# Designing a nanobody against a cohesin domain-containing protein

Target, a cohesin domain-containing protein from a Marinimicrobia bacterium: MRSINIILAGVLLWSLACEDEQIEFENPLDLYEGDVPALVFNPNKIDISVGDSTQVGVYVLEAADVSGVHAQIQYDTTKLSVSSVTVGSFFTADQAPIFIFQNQGGTLDIFSYYLGSDKSVTGTGVIGTVTFNAKVPGNSEIKFTTQSELVDPSDQPIEIRSLGQGVINAQ

Starting nanobody, numbered sequentially rather than by an antibody scheme: EVQLVESGGGVVQPGGSLRLSCVASRIITNLIRMAWYRQTPGNQRDWLATIIIDGSTYYADSVKGRFTVSRDNAKNTVYLQMNSLRPEDTALYYCRDHSHSYWGQGTLVTVSS

A model of the two together, with the target as the first chain:
Amino acid sequence: MRSINIILAGVLLWSLACEDEQIEFENPLDLYEGDVPALVFNPNKIDISVGDSTQVGVYVLEAADVSGVHAQIQYDTTKLSVSSVTVGSFFTADQAPIFIFQNQGGTLDIFSYYLGSDKSVTGTGVIGTVTFNAKVPGNSEIKFTTQSELVDPSDQPIEIRSLGQGVINAQ
Amino acid sequence: EVQLVESGGGVVQPGGSLRLSCVASRIITNLIRMAWYRQTPGNQRDWLATIIIDGSTYYADSVKGRFTVSRDNAKNTVYLQMNSLRPEDTALYYCRDHSHSYWGQGTLVTVSS
């Protein structure tokens, strides 16, 4: 006669209560629906108070063999001002990239590139960060112009397939 | 409008030198990124050299060490000094302003013995 051992401590209801919480990290750049390669703003929609500032990244999306970027940005100087432009990490600092900007009459030109004919980046990244200040209430659009350019190490144009838009709303 | 005029081309023997000039015919507030290219019939324009508003320069491998790009802001002019010229340097030479969509008419360089 064999006694069967019935110790099945198998079903713990509280083991089902310890479900993993997933933290979803949405990269807003992954939501961009325009054709690539592209130039885009991130964030591209910003709500701030009048008199406040905000930082906007200027990004290259999904480009190959990029050795230089000219981002030309237009904005309404009656609504916005620019207080700073800082270099991004699209071109890595250990390869001594050049970064130059000029802001005149509501046109901001950002030039970022490698020196030499043998360096490039493939992918997505920030070429620069612009600090905008809101002067008056209302929506203000920021735009890339068609003068914007990507170039390869031979200074040949790379087709930009789309240009993203940005809006800064001040209340 | 920006209008670019190249000059200084001509006929030179192998091993010779020429200096090309690129003059903007209007005053522009910046020559942020200016470049030299050359073209042979039936081919794309080949990039040669670039100069930036801060004085930084860089070159295509085919001309590095032989060509030097420079600028004179007072004259609104960019130069290309070409040394140790070779027959394969025979081409129509252009300057370009990357801030605008303009090319000059070009200046012809012929290197022949």

All structures and binding effects below are computational predictions, not laboratory measurements.

## 1. R33M + G55D

The nanobody's R33, in CDR1, formed a salt bridge with target D155, while G55 in CDR2 made no lasting contact. The mutant was expected to be a much stronger binder than the starting design, and both replacements were kept. The pose shifted and M33 settled against target F111 and Y113, while D55 stayed unengaged. A flexible nonpolar chain plausibly suited that aromatic surface, although neither replacement was tried alone.

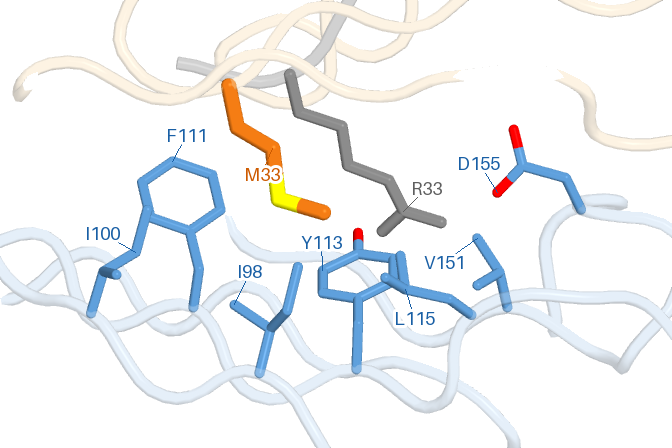
R33M, with the old side chain gray, the new one orange and target residues, including F111, Y113 and D155, blue. In every panel, a dashed line is a polar contact in that particular model; the text goes by what most predictions agree on, which may be fewer bonds.

## 2. T50I + S99P

T50 in CDR2 grazed target I98 and L115, and the backbone of S99 in CDR3 hydrogen-bonded to target H70. Predicted binding was severely impaired relative to the best design so far. I50 still only grazed its neighbors, while P99 met target F111 but lost the H70 bond. Proline lacks an amide hydrogen and constrains the backbone, which may have disturbed CDR3.

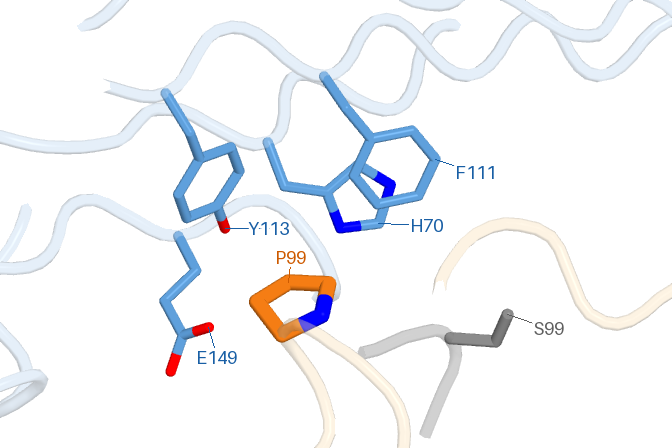
S99P near target H70, F111 and Y113, with the old binder superimposed on the new pose.

## 3. R96G + S99E

In CDR3, R96 formed salt bridges with target E149 and D155, and S99 had its backbone bond to H70. A weaker binder was expected from this pair. The pose moved, G96 made no steady contact, and E99 bonded to H70 but lay near target E149. Removing a positive charge and adding a negative one probably suited this acidic patch poorly.

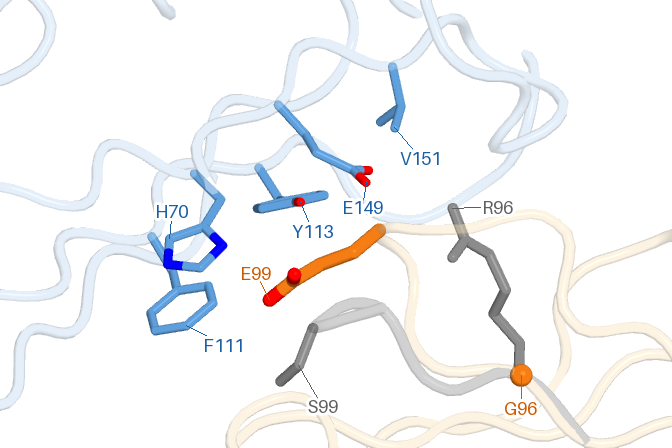
R96G + S99E near target H70, F111 and E149, with the old binder superimposed on the new pose.

## 4. I53F + S101R

I53 in CDR2 brushed target Q102, and S101 in CDR3 hydrogen-bonded to target E149. These replacements were predicted to impair binding. Yet F53 reached target I100, and R101 gained a salt bridge with E149 and a bond to the target's T146 backbone. The added contacts did not explain the decline.

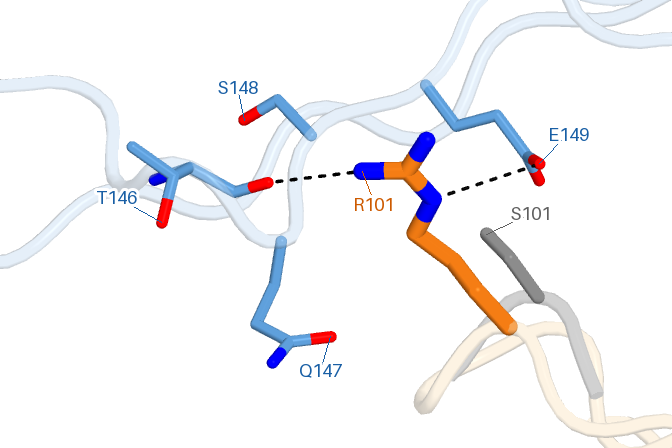
S101R beside target T146, Q147 and E149.

## 5. M33W + S101T

M33 rested against target F111 and Y113, while S101 bonded to E149. This mutant was expected to be a far weaker binder. It could not be placed reliably, leaving its contacts unknown. Rigid tryptophan may have been too bulky for methionine's space, though the branched threonine could also have contributed.

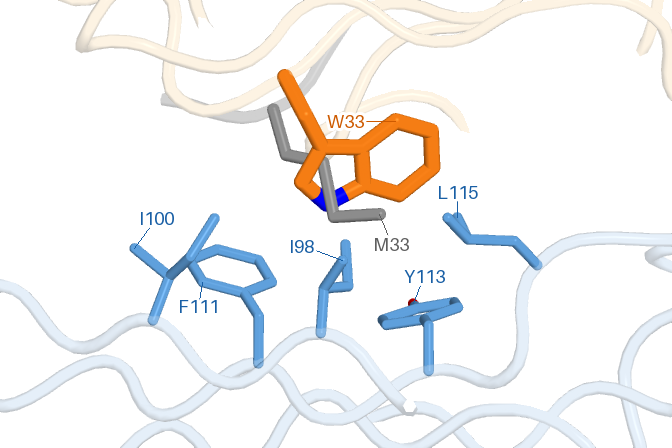
M33W beside target I98, I100, F111 and Y113.

## 6. I32E + I52W

I32 in CDR1 touched target Q102, D109 and F111, and I52 in CDR2 lay against target I100. The prediction was a sharp impairment of binding, with no dependable model of the complex. Possible causes were a negative charge beside D109 and F111, and crowding of I100 by tryptophan.

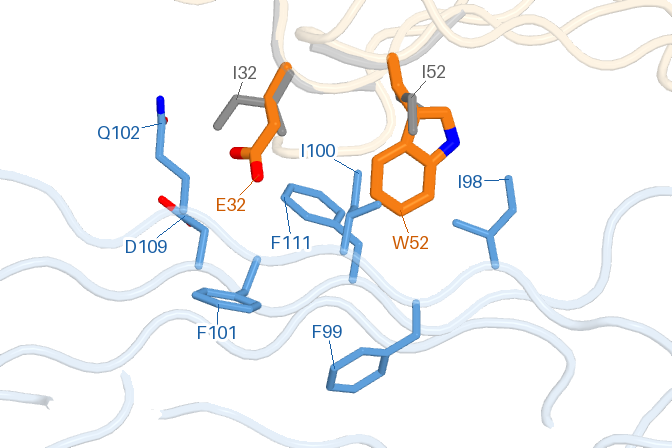
I32E + I52W near target I100, Q102, D109 and F111, with the mutant overlaid on the earlier pose.

## 7. H98F + S99Y

The nanobody's H98, in CDR3, touched target F111 and Y113 and hydrogen-bonded to the latter, while S99 bonded to H70. Together the replacements were predicted to improve binding, and the mutant became the best design so far.

F98 kept both aromatic neighbors without the hydrogen bond. Y99 lay against target D109 and F111, bonded to Q72 and D109, and reached Q147 through its backbone. The nanobody's M33 also left F111 and picked up target I98. Fuller coverage of the hydrophobic face was a likely benefit, but neither ring could be credited separately.

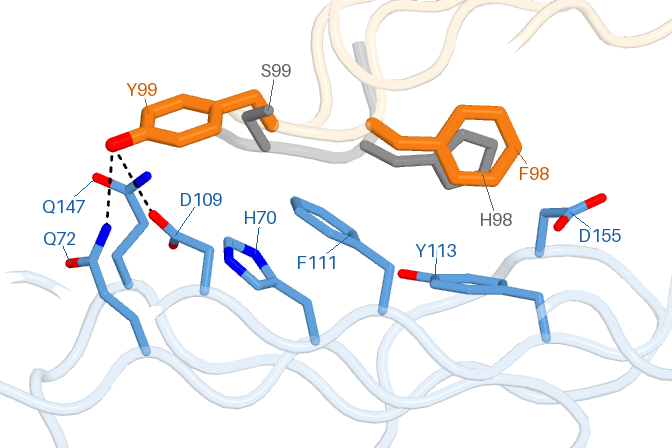
H98F + S99Y among target Q72, D109, F111, Y113 and Q147.

## 8. I32L + Y58V

I32 now contacted target I100, Q102 and F111, and Y58 in CDR2 covered target I98 and L115. The mutant was expected to be a weaker binder than the best design so far. L32 kept the same partners, whereas V58 lost hold of the target. Valine was probably too short to stand in for the ring.

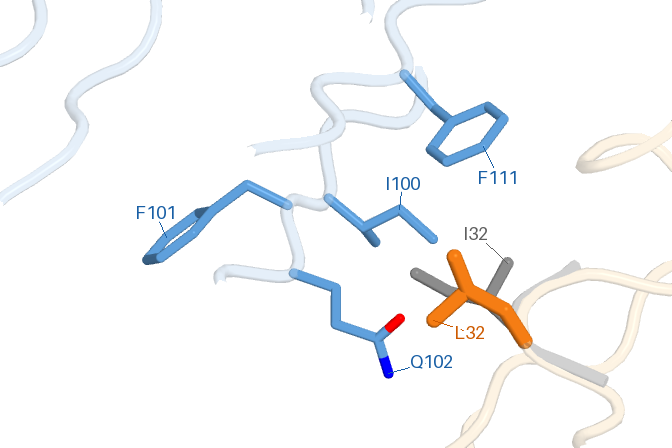
I32L beside target I100, Q102 and F111.

## 9. M33R + Y99Q

M33 sat against target I98, I100 and Y113, while Y99 engaged Q72, D109, F111 and Q147. Binding was predicted to suffer greatly, and no trustworthy pose emerged. Restoring arginine may have forced a charge into what had become a hydrophobic contact, although Y99 changed too.

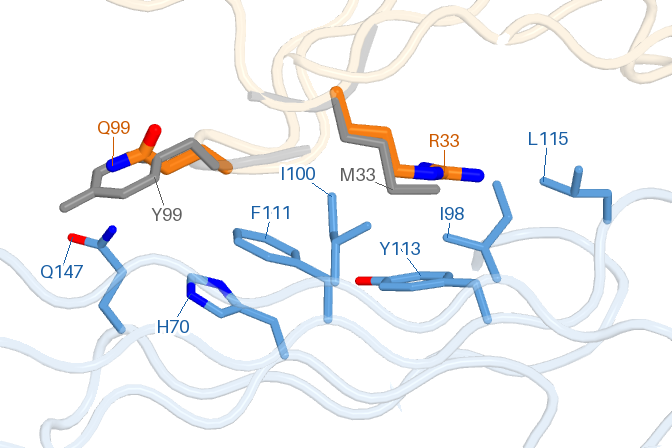
M33R + Y99Q near target I98, I100, F111 and Y113, with the mutant overlaid on the earlier pose.

## 10. Y58E + F98M

The nanobody's Y58 covered target I98 and L115, and its F98 met target F111 and Y113. A much weaker binder was expected, and its placement was uncertain. Both hydrophobic patches had lost a partner ring, and glutamate seemed especially ill-suited to the aliphatic one.

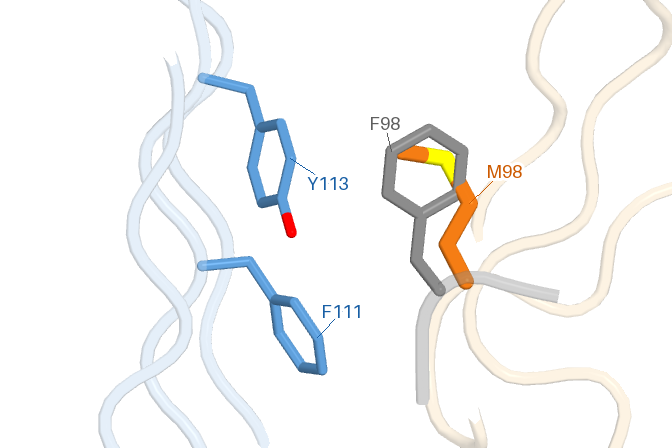
F98M beside target F111 and Y113.

## 11. I32M + F98Y

I32 touched target I100, Q102 and F111, while F98 lay on F111 and Y113. The pair was predicted to impair binding. Both new residues retained those partners, and M32 added target F101, so the contacts offered no clear explanation. Methionine's flexibility or partial burial of tyrosine's hydroxyl might have carried a cost.

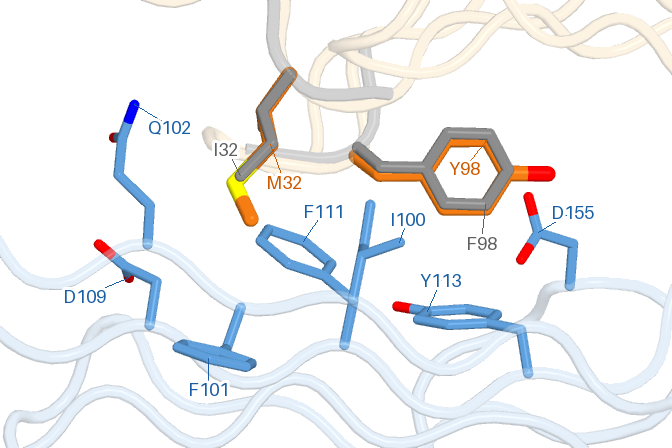
I32M + F98Y near target I100, F101, Q102, F111 and Y113.

## 12. N30K + I52A

N30 in CDR1 hydrogen-bonded to target Q102, and I52 leaned on target I100. The mutant was expected to be a considerably weaker binder. K30 bonded to target Q104 instead, and A52 still touched I100. Elsewhere, the nanobody's I32 lost I100, T50 lost L115 and Y99 lost its D109 bond. A longer residue at 30 and a smaller one at 52 may have loosened the fit.

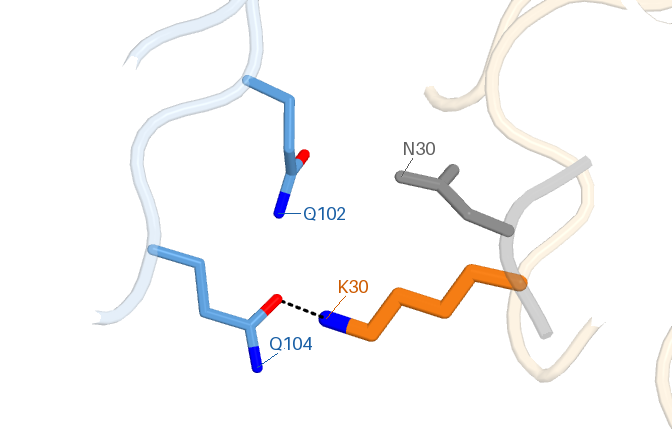
N30K beside target Q102 and Q104.

## 13. N30R + T50I

N30 bonded to target Q102, and T50 touched target L115. These replacements were predicted to impair binding. Like lysine, R30 switched to Q104, while I50 stayed on L115. The nanobody gained some contacts, but its I32 lost target I100 and its M33 traded I98 and Y113 for F111. A long basic residue at 30 may have displaced CDR1, though T50I had also appeared in an earlier unfavorable mutant.

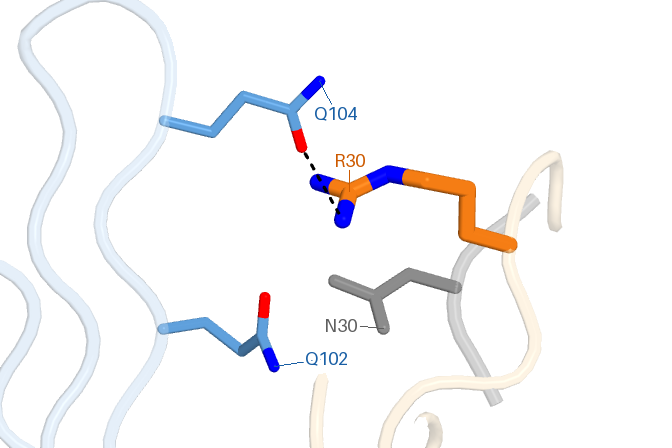
N30R beside target Q102 and Q104.

## 14. Y58W + Y99T

Y58 covered target I98 and L115, and Y99 bonded to Q72, D109 and Q147. Predicted binding was essentially unchanged, so neither replacement was adopted. W58 kept both hydrophobic partners, while T99 made only a backbone bond to target H70. Either tryptophan compensated, or Y99's contacts mattered less than they appeared to.

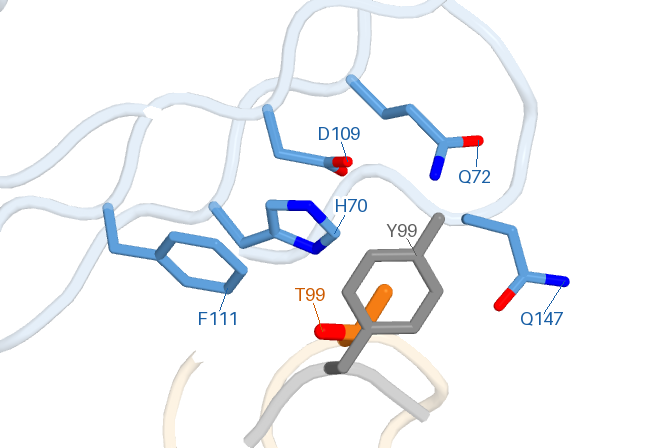
Y99T near target H70, Q72, D109, F111 and Q147.

## 15. I52V + Y99Q

I52 lay against target I100, and Y99 engaged Q72, D109, F111 and Q147. The mutant was expected to bind about as well as the best design so far, which was retained. V52 kept I100, while Q99 touched F111 and bonded to D109 and, through its backbone, H70. This tolerance of glutamine pointed to M33R as the likelier problem in mutant 9.

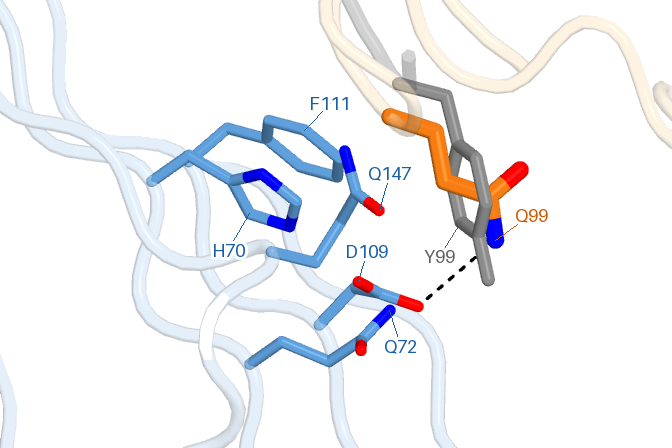
Y99Q near target H70, Q72, D109, F111 and Q147.

## What this target wants from a binder

The best design overall was mutant 7, carrying R33M + G55D + H98F + S99Y. Its interface was modelled confidently, and it was expected to be a much stronger binder than the start.

Final nanobody: EVQLVESGGGVVQPGGSLRLSCVASRIITNLIMMAWYRQTPGNQRDWLATIIIDDSTYYADSVKGRFTVSRDNAKNTVYLQMNSLRPEDTALYYCRDFYHSYWGQGTLVTVSS

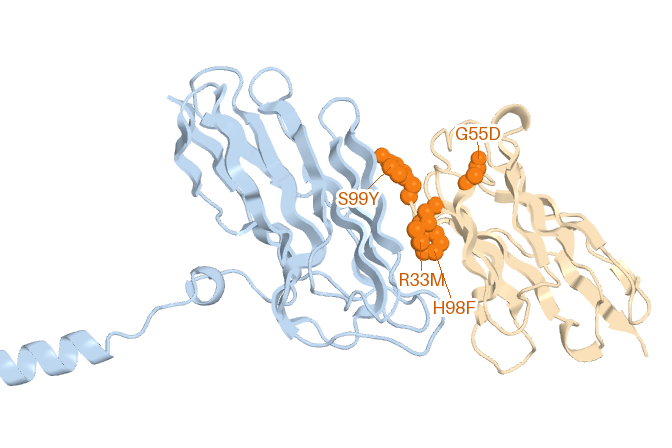
The final complex, with the target pale blue, the nanobody pale orange and the replaced side chains as orange spheres.

Because replacements came in pairs, preferences at single positions were inferred. The predictions favored nonpolar coverage of target I98, I100, F111, Y113 and L115. On the nanobody, that meant isoleucine at 32, methionine at 33, isoleucine or valine at 52, a large aromatic at 58 and phenylalanine at 98, supported by T50 and framework W47.

Around this core, they favored keeping the nanobody's R96 against target E149 and D155, with short polar residues at 30 and 101 bonding to Q102 and E149. Framework Y37 and W103 also met D155. Position 99 was more permissive, accommodating tyrosine, glutamine or threonine.

The predictions argued against charges at nanobody positions 32, 33 and 58, tryptophan at 33 or 52, and much smaller residues at 52, 58 or 96. Long basic residues at 30 or 101, isoleucine at 50, and proline or glutamate at 99 also appeared only in mutants predicted to bind more weakly, even when they added contacts.